# Nanobody variants against a Providencia EexN family lipoprotein

Target, an EexN family lipoprotein from Providencia: MSKYFLLVNIIISVITTSGCNDKTSVEWYVNNHDDLVAKYTECLLTDSWHDIACKNVRSAKNHEANELDIQEGLKVAQQELFEIRESLLVSDLNTLSK

Starting nanobody, numbered sequentially along the chain: QVQLQESGGGLVQAGGSLRLSCKASGIILRIYNVTWYRQAPGKERELVALISRRGFTITVDSVKGRFTISRDNVQNTVYLEMNNLKPEDTAVYYCNAVNTKTKSDYWGQGTQVTVSS

Structure prediction before any mutation:
Amino acid sequence: MSKYFLLVNIIISVITTSGCNDKTSVEWYVNNHDDLVAKYTECLLTDSWHDIACKNVRSAKNHEANELDIQEGLKVAQQELFEIRESLLVSDLNTLSK
Amino acid sequence: QVQLQESGGGLVQAGGSLRLSCKASGIILRIYNVTWYRQAPGKERELVALISRRGFTITVDSVKGRFTISRDNVQNTVYLEMNNLKPEDTAVYYCNAVNTKTKSDYWGQGTQVTVSS
Repeated sequence: MSKYFLLVNIIISVITTSGCNDKTSVEWYVNNHDDLVAKYTECLLTDSWHDIACKNVRSAKNHEANELDIQEGLKVAQQELFEIRESLLVSDLNTLSK
Repeated sequence: QVQLQESGGGLVQAGGSLRLSCKASGIILRIYNVTWYRQAPGKERELVALISRRGFTITVDSVKGRFTISRDNVQNTVYLEMNNLKPEDTAVYYCNAVNTKTKSDYWGQGTQVTVSS
């Protein structure tokens, strides 16, 4: 029985251990601000705050709230929310006026 | 003359997939928000998915995880990829393009999607 076979198995197990593979965890979003902003925007627009990923991203947003990239990303997210709401309103108003 | 043309509809069995296209002429879709709506017989038209001019996307809860909206600004086209189709997805699907600065919009004529059980 080869000692290399046991060492390879141990090394593989250590390499594959990962809280980083959960791309919906609080830890993931704290370390991945682009994903944080994208998911927070989705949760805002869908009002899906009961969803675990939305709870986690809100927690990460609150933790990271003083970071400049988070502040700018959230400003952009609110601009997108306004743009989308205005877009749907334009379609509704133009349909009614027809 | 501005035209939106939907295509890719048809008859499919439950669990199947379709990809709808909304191709524009006479406008450059890059500066438009594009929305897919659907209307089943006897029902009001309902929103399915939206892609903003900056690429942000929304899908409604009833199709989330099954439908994906995307855009190809080089082809001047927006797509709706529909997977795991259900009989309740049966409807005419319309695309709508909105410019929020000019307050103008355009509609396609629709494409029929029929999902048999």

All structures and outcomes here are computed, with a predicted interface score judging each variant in place of an experiment.

1. The first variant makes the binder mutations p.Ser52His (CDR2) and p.Asn96Gln (CDR3), replacing residues that hydrogen-bond to target Glu80 and Ser91, respectively. The pair is predicted to be very harmful. No reliable pose emerges, suggesting that at least one site cannot accommodate a larger side chain.

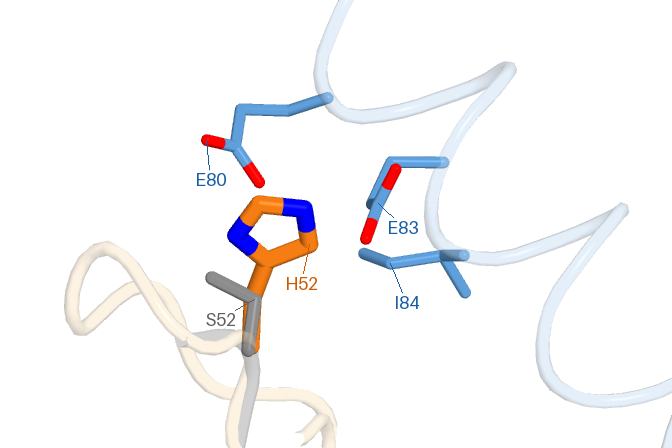
Mutation p.Ser52His overlaid on the earlier pose, with the old side chain gray, the new one orange and target Glu80, Glu83 and Ile84 blue. In every panel, a dashed line is a polar contact in that particular model; only those that persist from model to model count as bonds in the text.

2. In p.Ile58Leu with p.Ser104Pro, the original CDR2 isoleucine rests on target Leu45 and Ile84, while the CDR3 serine grazes Val90. The variant is inferior by the score. Leu58 keeps only target Leu45, and binder Asn33 and Thr100 lose hydrogen bonds to target Glu83. Proline may distort CDR3, though neither mutation is tested alone.

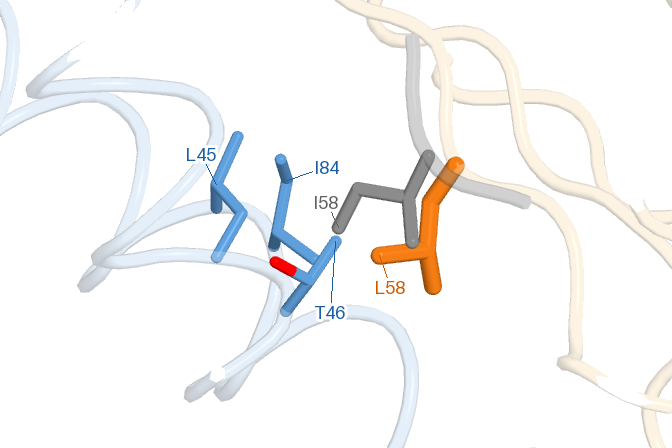
Mutation p.Ile58Leu beside target Leu45, Thr46 and Ile84.

3. Within CDR2, p.Arg53Tyr replaces a salt bridge to target Glu83, and p.Phe56His alters a ring lying against target Thr41, Leu45 and Glu80. Together they are predicted to be helpful, and this variant becomes the template for further mutations. Tyr53 packs against and hydrogen-bonds to target Glu83, while His56 keeps the old ring's partners and adds a hydrogen bond to Glu80. Polar rings probably suit this acidic patch by combining both interactions.

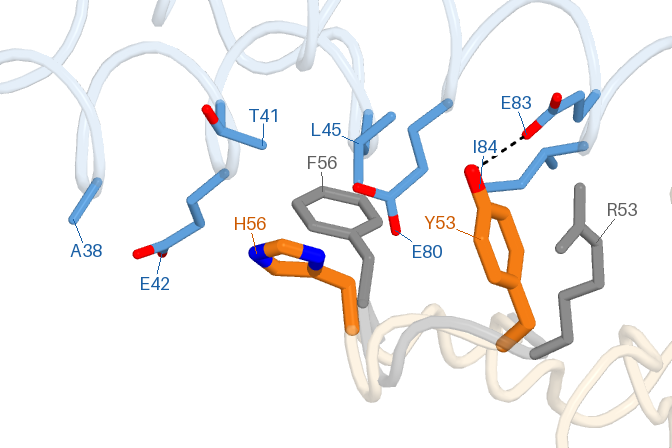
Mutations p.Arg53Tyr and p.Phe56His with target residues including Thr41, Leu45, Glu80 and Glu83.

4. Next come p.Ser52Asp and p.Asp105Ile. The serine hydrogen-bonds to target Glu80 and touches Ile84; the CDR3 aspartate touches target Val90 and hydrogen-bonds to Asn94. By the score, the result is far inferior to the template. The complex cannot be placed confidently, plausibly because Asp52 brings a negative charge up to target Glu80.

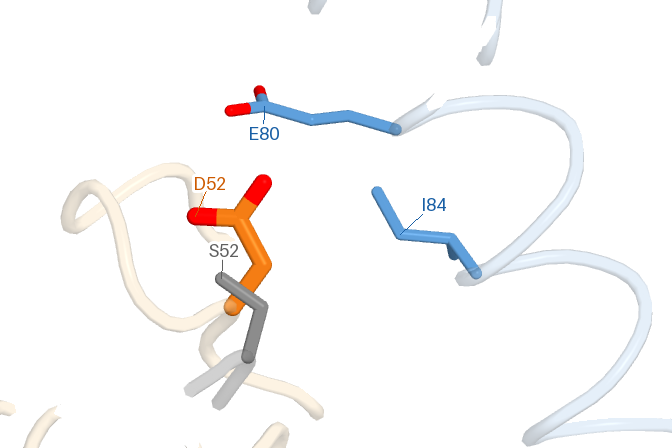
Mutation p.Ser52Asp with target Glu80 and Ile84.

5. The pair p.His56Leu and p.Lys103Gly replaces the histidine bonded to target Glu80 and a CDR3 lysine salt-bridged to target Glu86. It is predicted to be severely harmful. There is no dependable pose to inspect, but neither new residue can supply those polar side-chain interactions, which may explain the loss.

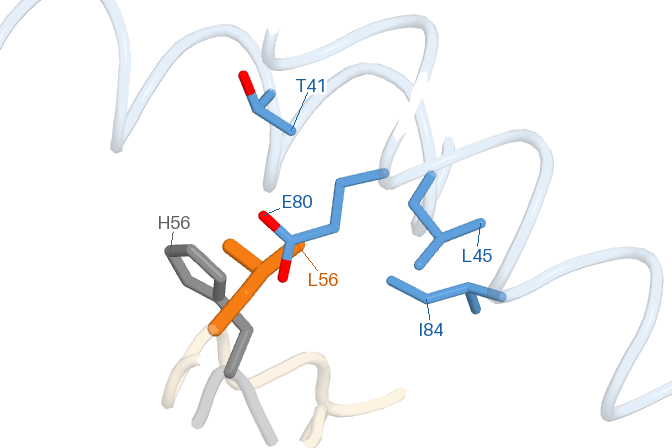
Mutation p.His56Leu among target Thr41, Leu45, Glu80 and Ile84.

6. With p.Arg54Ala (CDR2) and p.Lys103Tyr, the outgoing residues form salt bridges to target Glu80 and Glu86, respectively, and the arginine also touches Val76. The template remains superior by the score. Ala54 hardly reaches target Glu80, and Tyr103 merely leans on Glu86. Removing positive charges opposite an acidic helix is the likely cost.

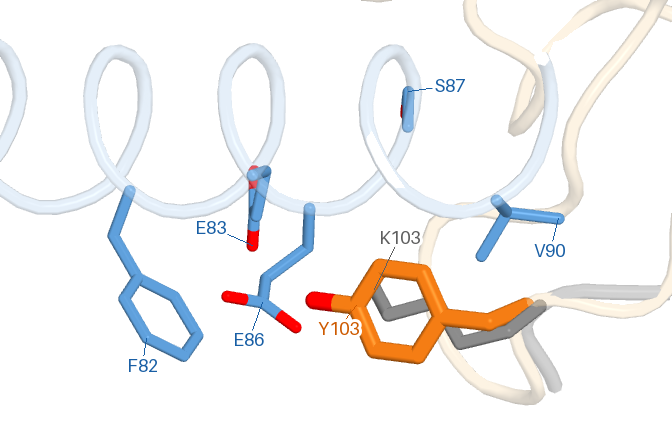
Mutation p.Lys103Tyr near target Glu83, Glu86 and Val90.

7. Mutations p.Asn33Gln (CDR1) and p.Asn96Leu exchange two hydrogen-bonding asparagines: the first engages target Ser87 and the Glu83 backbone, the second target Ser91. This variant is predicted to be very harmful. No convincing pose forms, perhaps because these serines are best met by short amides.

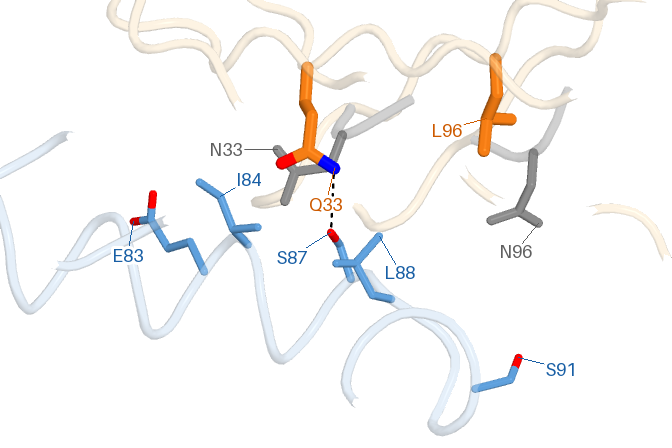
Mutations p.Asn33Gln and p.Asn96Leu facing target Glu83, Ser87 and Ser91.

8. In CDR3, p.Thr100Ile changes a residue that only brushes target Glu83, and p.Asp105Leu changes the partner of target Val90 and Asn94. Superior by the score, this variant becomes the template. Ile100 remains peripheral, while Leu105 lies against target Val90 and Asn94. Framework Tyr37 and Trp107 gain hydrogen bonds to target Asp92 and Asn94, and binder Leu47 meets target Leu88. A nonpolar residue at 105 may help the framework settle, although the credit cannot be divided.

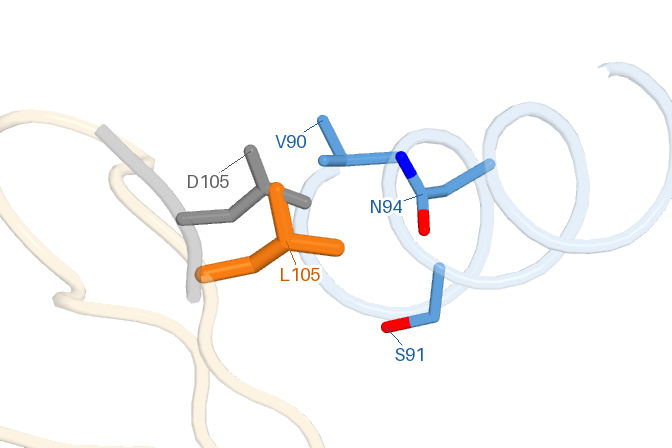
Mutation p.Asp105Leu beside target Val90, Ser91 and Asn94.

9. This variant combines p.Leu50Met, at a CDR2 residue seated on target Ile84 and Leu88, with p.Ile100Val, at one skimming target Glu83. The combination is predicted to be harmful. Val100 stays marginal, but Met50 touches only target Ile84, and binder Leu47 also loses target Leu88. Leucine's branched shape probably fits this hydrophobic patch better.

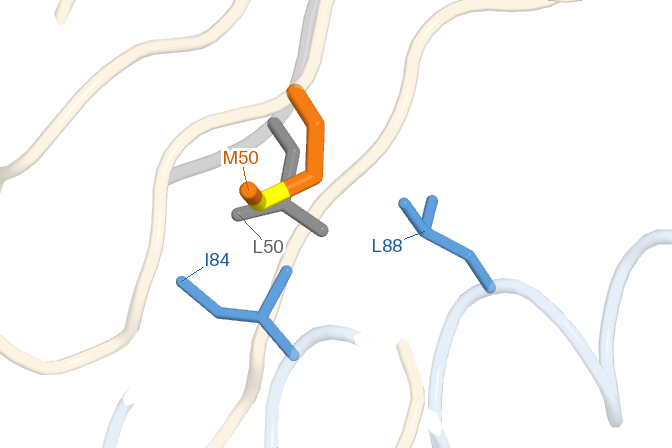
Mutation p.Leu50Met with target Ile84 and Leu88.

10. The same template residues, with the same contacts, now undergo p.Leu50Phe and p.Ile100Val. The outcome is far inferior by the score. Phe50 reaches target Ile84 and Leu88, yet binder Ser52 loses its hold on target Glu80, and binder Tyr53 its packing against Glu83. Since variant 9 shares Val100, the steeper fall points to phenylalanine, whose bulk may displace CDR2.

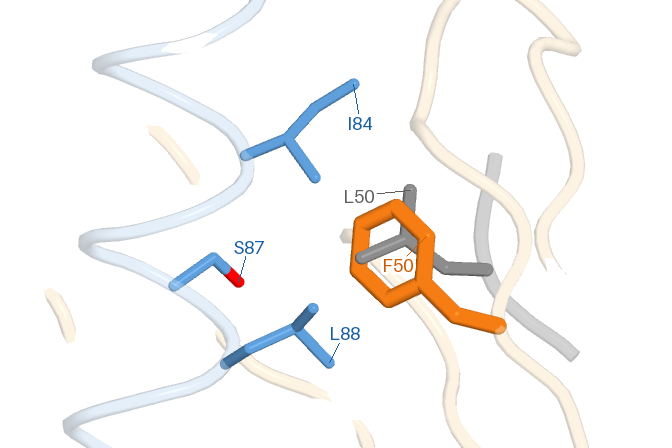
Mutation p.Leu50Phe with target Ile84, Ser87 and Leu88.

11. Here p.Asn33Tyr replaces the amide bonded to target Ser87 and the Glu83 backbone, and p.Tyr53Arg replaces the ring resting on Glu83. The pair is predicted to be harmful. Tyr33 hydrogen-bonds to target Glu80 and Glu83, and binder Arg53 and Arg54 form salt bridges with Glu83. These gains apparently fail to offset losing the asparagine's bonds and packing elsewhere.

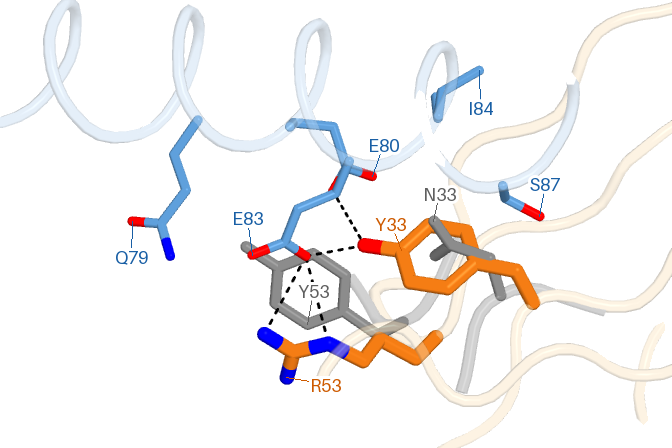
Mutations p.Asn33Tyr and p.Tyr53Arg near target Glu80, Glu83, Ile84 and Ser87.

12. In p.Thr57Pro with p.Ile58Leu, the CDR2 threonine has no stable target contact, and the isoleucine touches only target Ile84. The mutations are predicted to be helpful, and both enter the template. Leu58 spans target Leu45, Thr46 and Ile84, while Pro57 has no lasting partner. Given variant 2, leucine's value seems to depend on context; the adjacent proline may orient it.

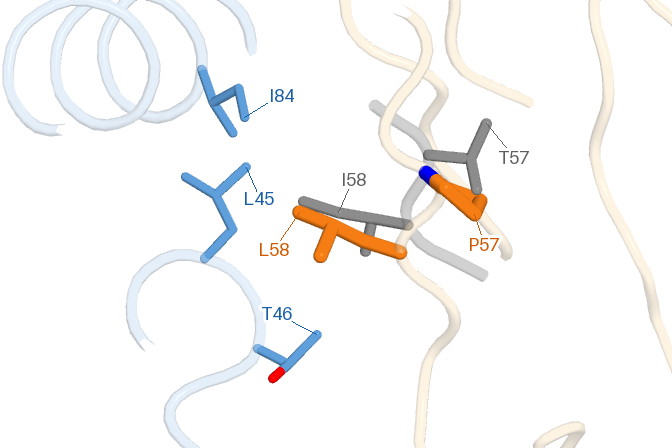
Mutations p.Thr57Pro and p.Ile58Leu beside target Leu45, Thr46 and Ile84.

13. Mutation p.Tyr53Arg, at a ring now touching target Glu80 and Glu83, accompanies p.Leu105Asn, at the leucine against target Val90 and Asn94. By the score, this variant is inferior. Arg53 pairs with target Glu83, but binder Arg54 loses its salt bridge to Glu80, and Asn105 retains only target Val90. As in variant 11, arginine may be a poor substitute for the ring's packing.

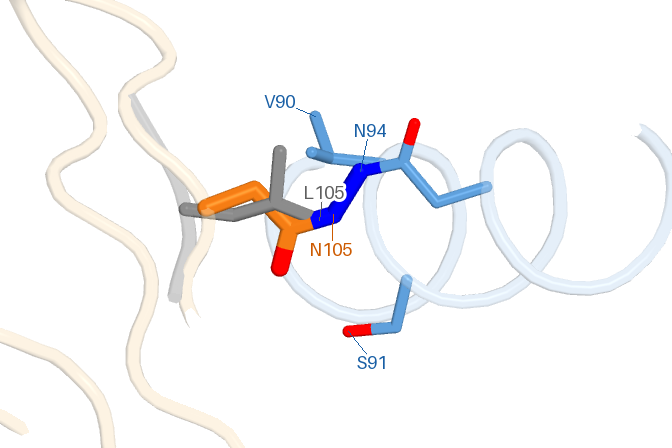
Mutation p.Leu105Asn with target Val90, Ser91 and Asn94.

14. The pair p.Leu58Phe and p.Val98Tyr enlarges the leucine on target Leu45, Thr46 and Ile84 and a CDR3 valine on target Ser87. It is predicted to be strongly harmful. Tyr98 adds contacts with target Glu86 and Val90, but Phe58 keeps only Thr46, and binder Asn33 loses its bond to the target backbone. The rings may be too bulky for close seating.

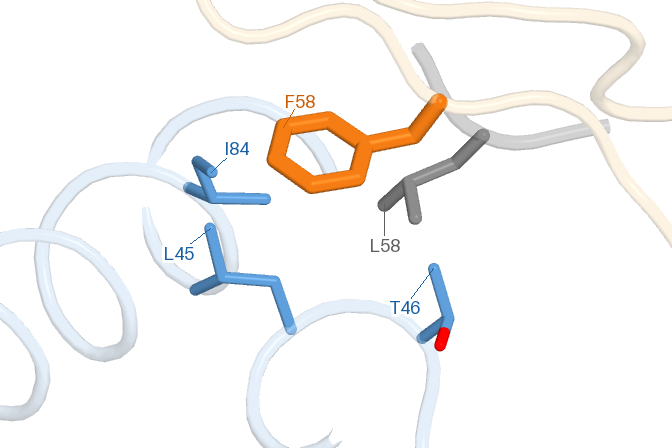
Mutation p.Leu58Phe near target Leu45, Thr46 and Ile84.

15. Mutations p.Ile31Thr (CDR1) and p.Thr102Ile (CDR3) affect residues without persistent target contacts. They are predicted to be harmless but bring no clear gain, so the template stays. Neither new residue engages the target steadily, which probably explains the tolerance despite small shifts elsewhere in CDR3.

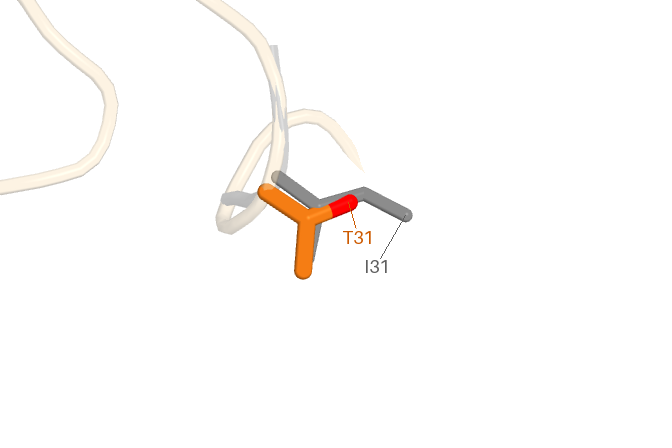
Mutation p.Ile31Thr, with no target residue near enough to draw.

16. With p.Arg54Tyr and p.Ile100His, the outgoing arginine touches target Val76 and salt-bridges to Glu80, while the isoleucine now rests on target Glu83. The variant is far inferior by the score. Both new residues hydrogen-bond to target Glu83, but the salt bridge disappears and binder Tyr53 loses its packing. Lost charge pairing and crowding around Glu83 are plausible causes.

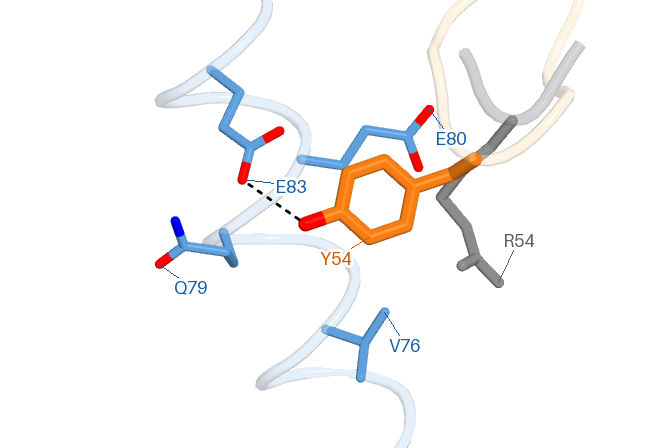
Mutation p.Arg54Tyr with target Val76, Gln79, Glu80 and Glu83.

The best design is variant 12, far superior to the start by the score and confidently modelled. It carries p.Arg53Tyr, p.Phe56His, p.Thr57Pro, p.Ile58Leu, p.Thr100Ile and p.Asp105Leu.

Final sequence: QVQLQESGGGLVQAGGSLRLSCKASGIILRIYNVTWYRQAPGKERELVALISYRGHPLTVDSVKGRFTISRDNVQNTVYLEMNNLKPEDTAVYYCNAVNIKTKSLYWGQGTQVTVSS

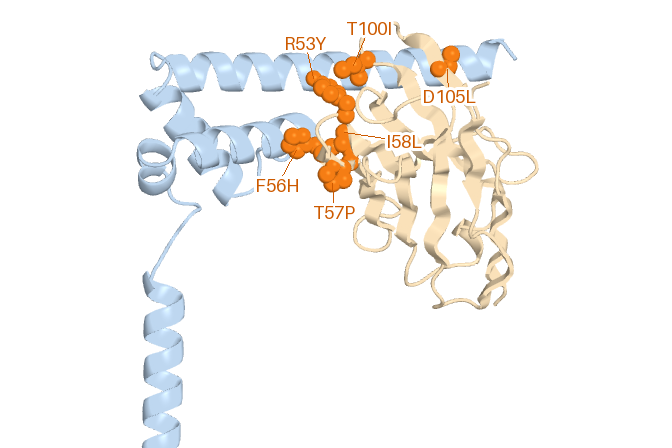
The final complex, with the target pale blue, the binder pale orange and side chains differing from the start as orange spheres.

The predictions favor a binder that follows the target helix from Val76 to Thr95, though paired mutations leave individual preferences inferred. Around target Glu80 and Glu83, they favor small, neutral Ser52, polar rings at binder positions 53 and 56, and positive Arg54, with binder Lys103 opposite target Glu86. Target Ser87 and Ser91 suit the binder's short amides, Asn33 and Asn96.

On the nonpolar surfaces, the predictions favor binder leucines: Leu50 on target Ile84 and Leu88, Leu58 (alongside Pro57) on target Leu45, Thr46 and Ile84, and Leu105 on target Val90. Framework Tyr37, Arg45, Leu47 and Trp107 extend the interface. The predictions disfavor variants that put aromatic bulk at binder positions 50, 58 or 98, replace the small hydrogen-bonding residues at 33, 52 or 96, or remove the charge at 54, even when new contacts appear.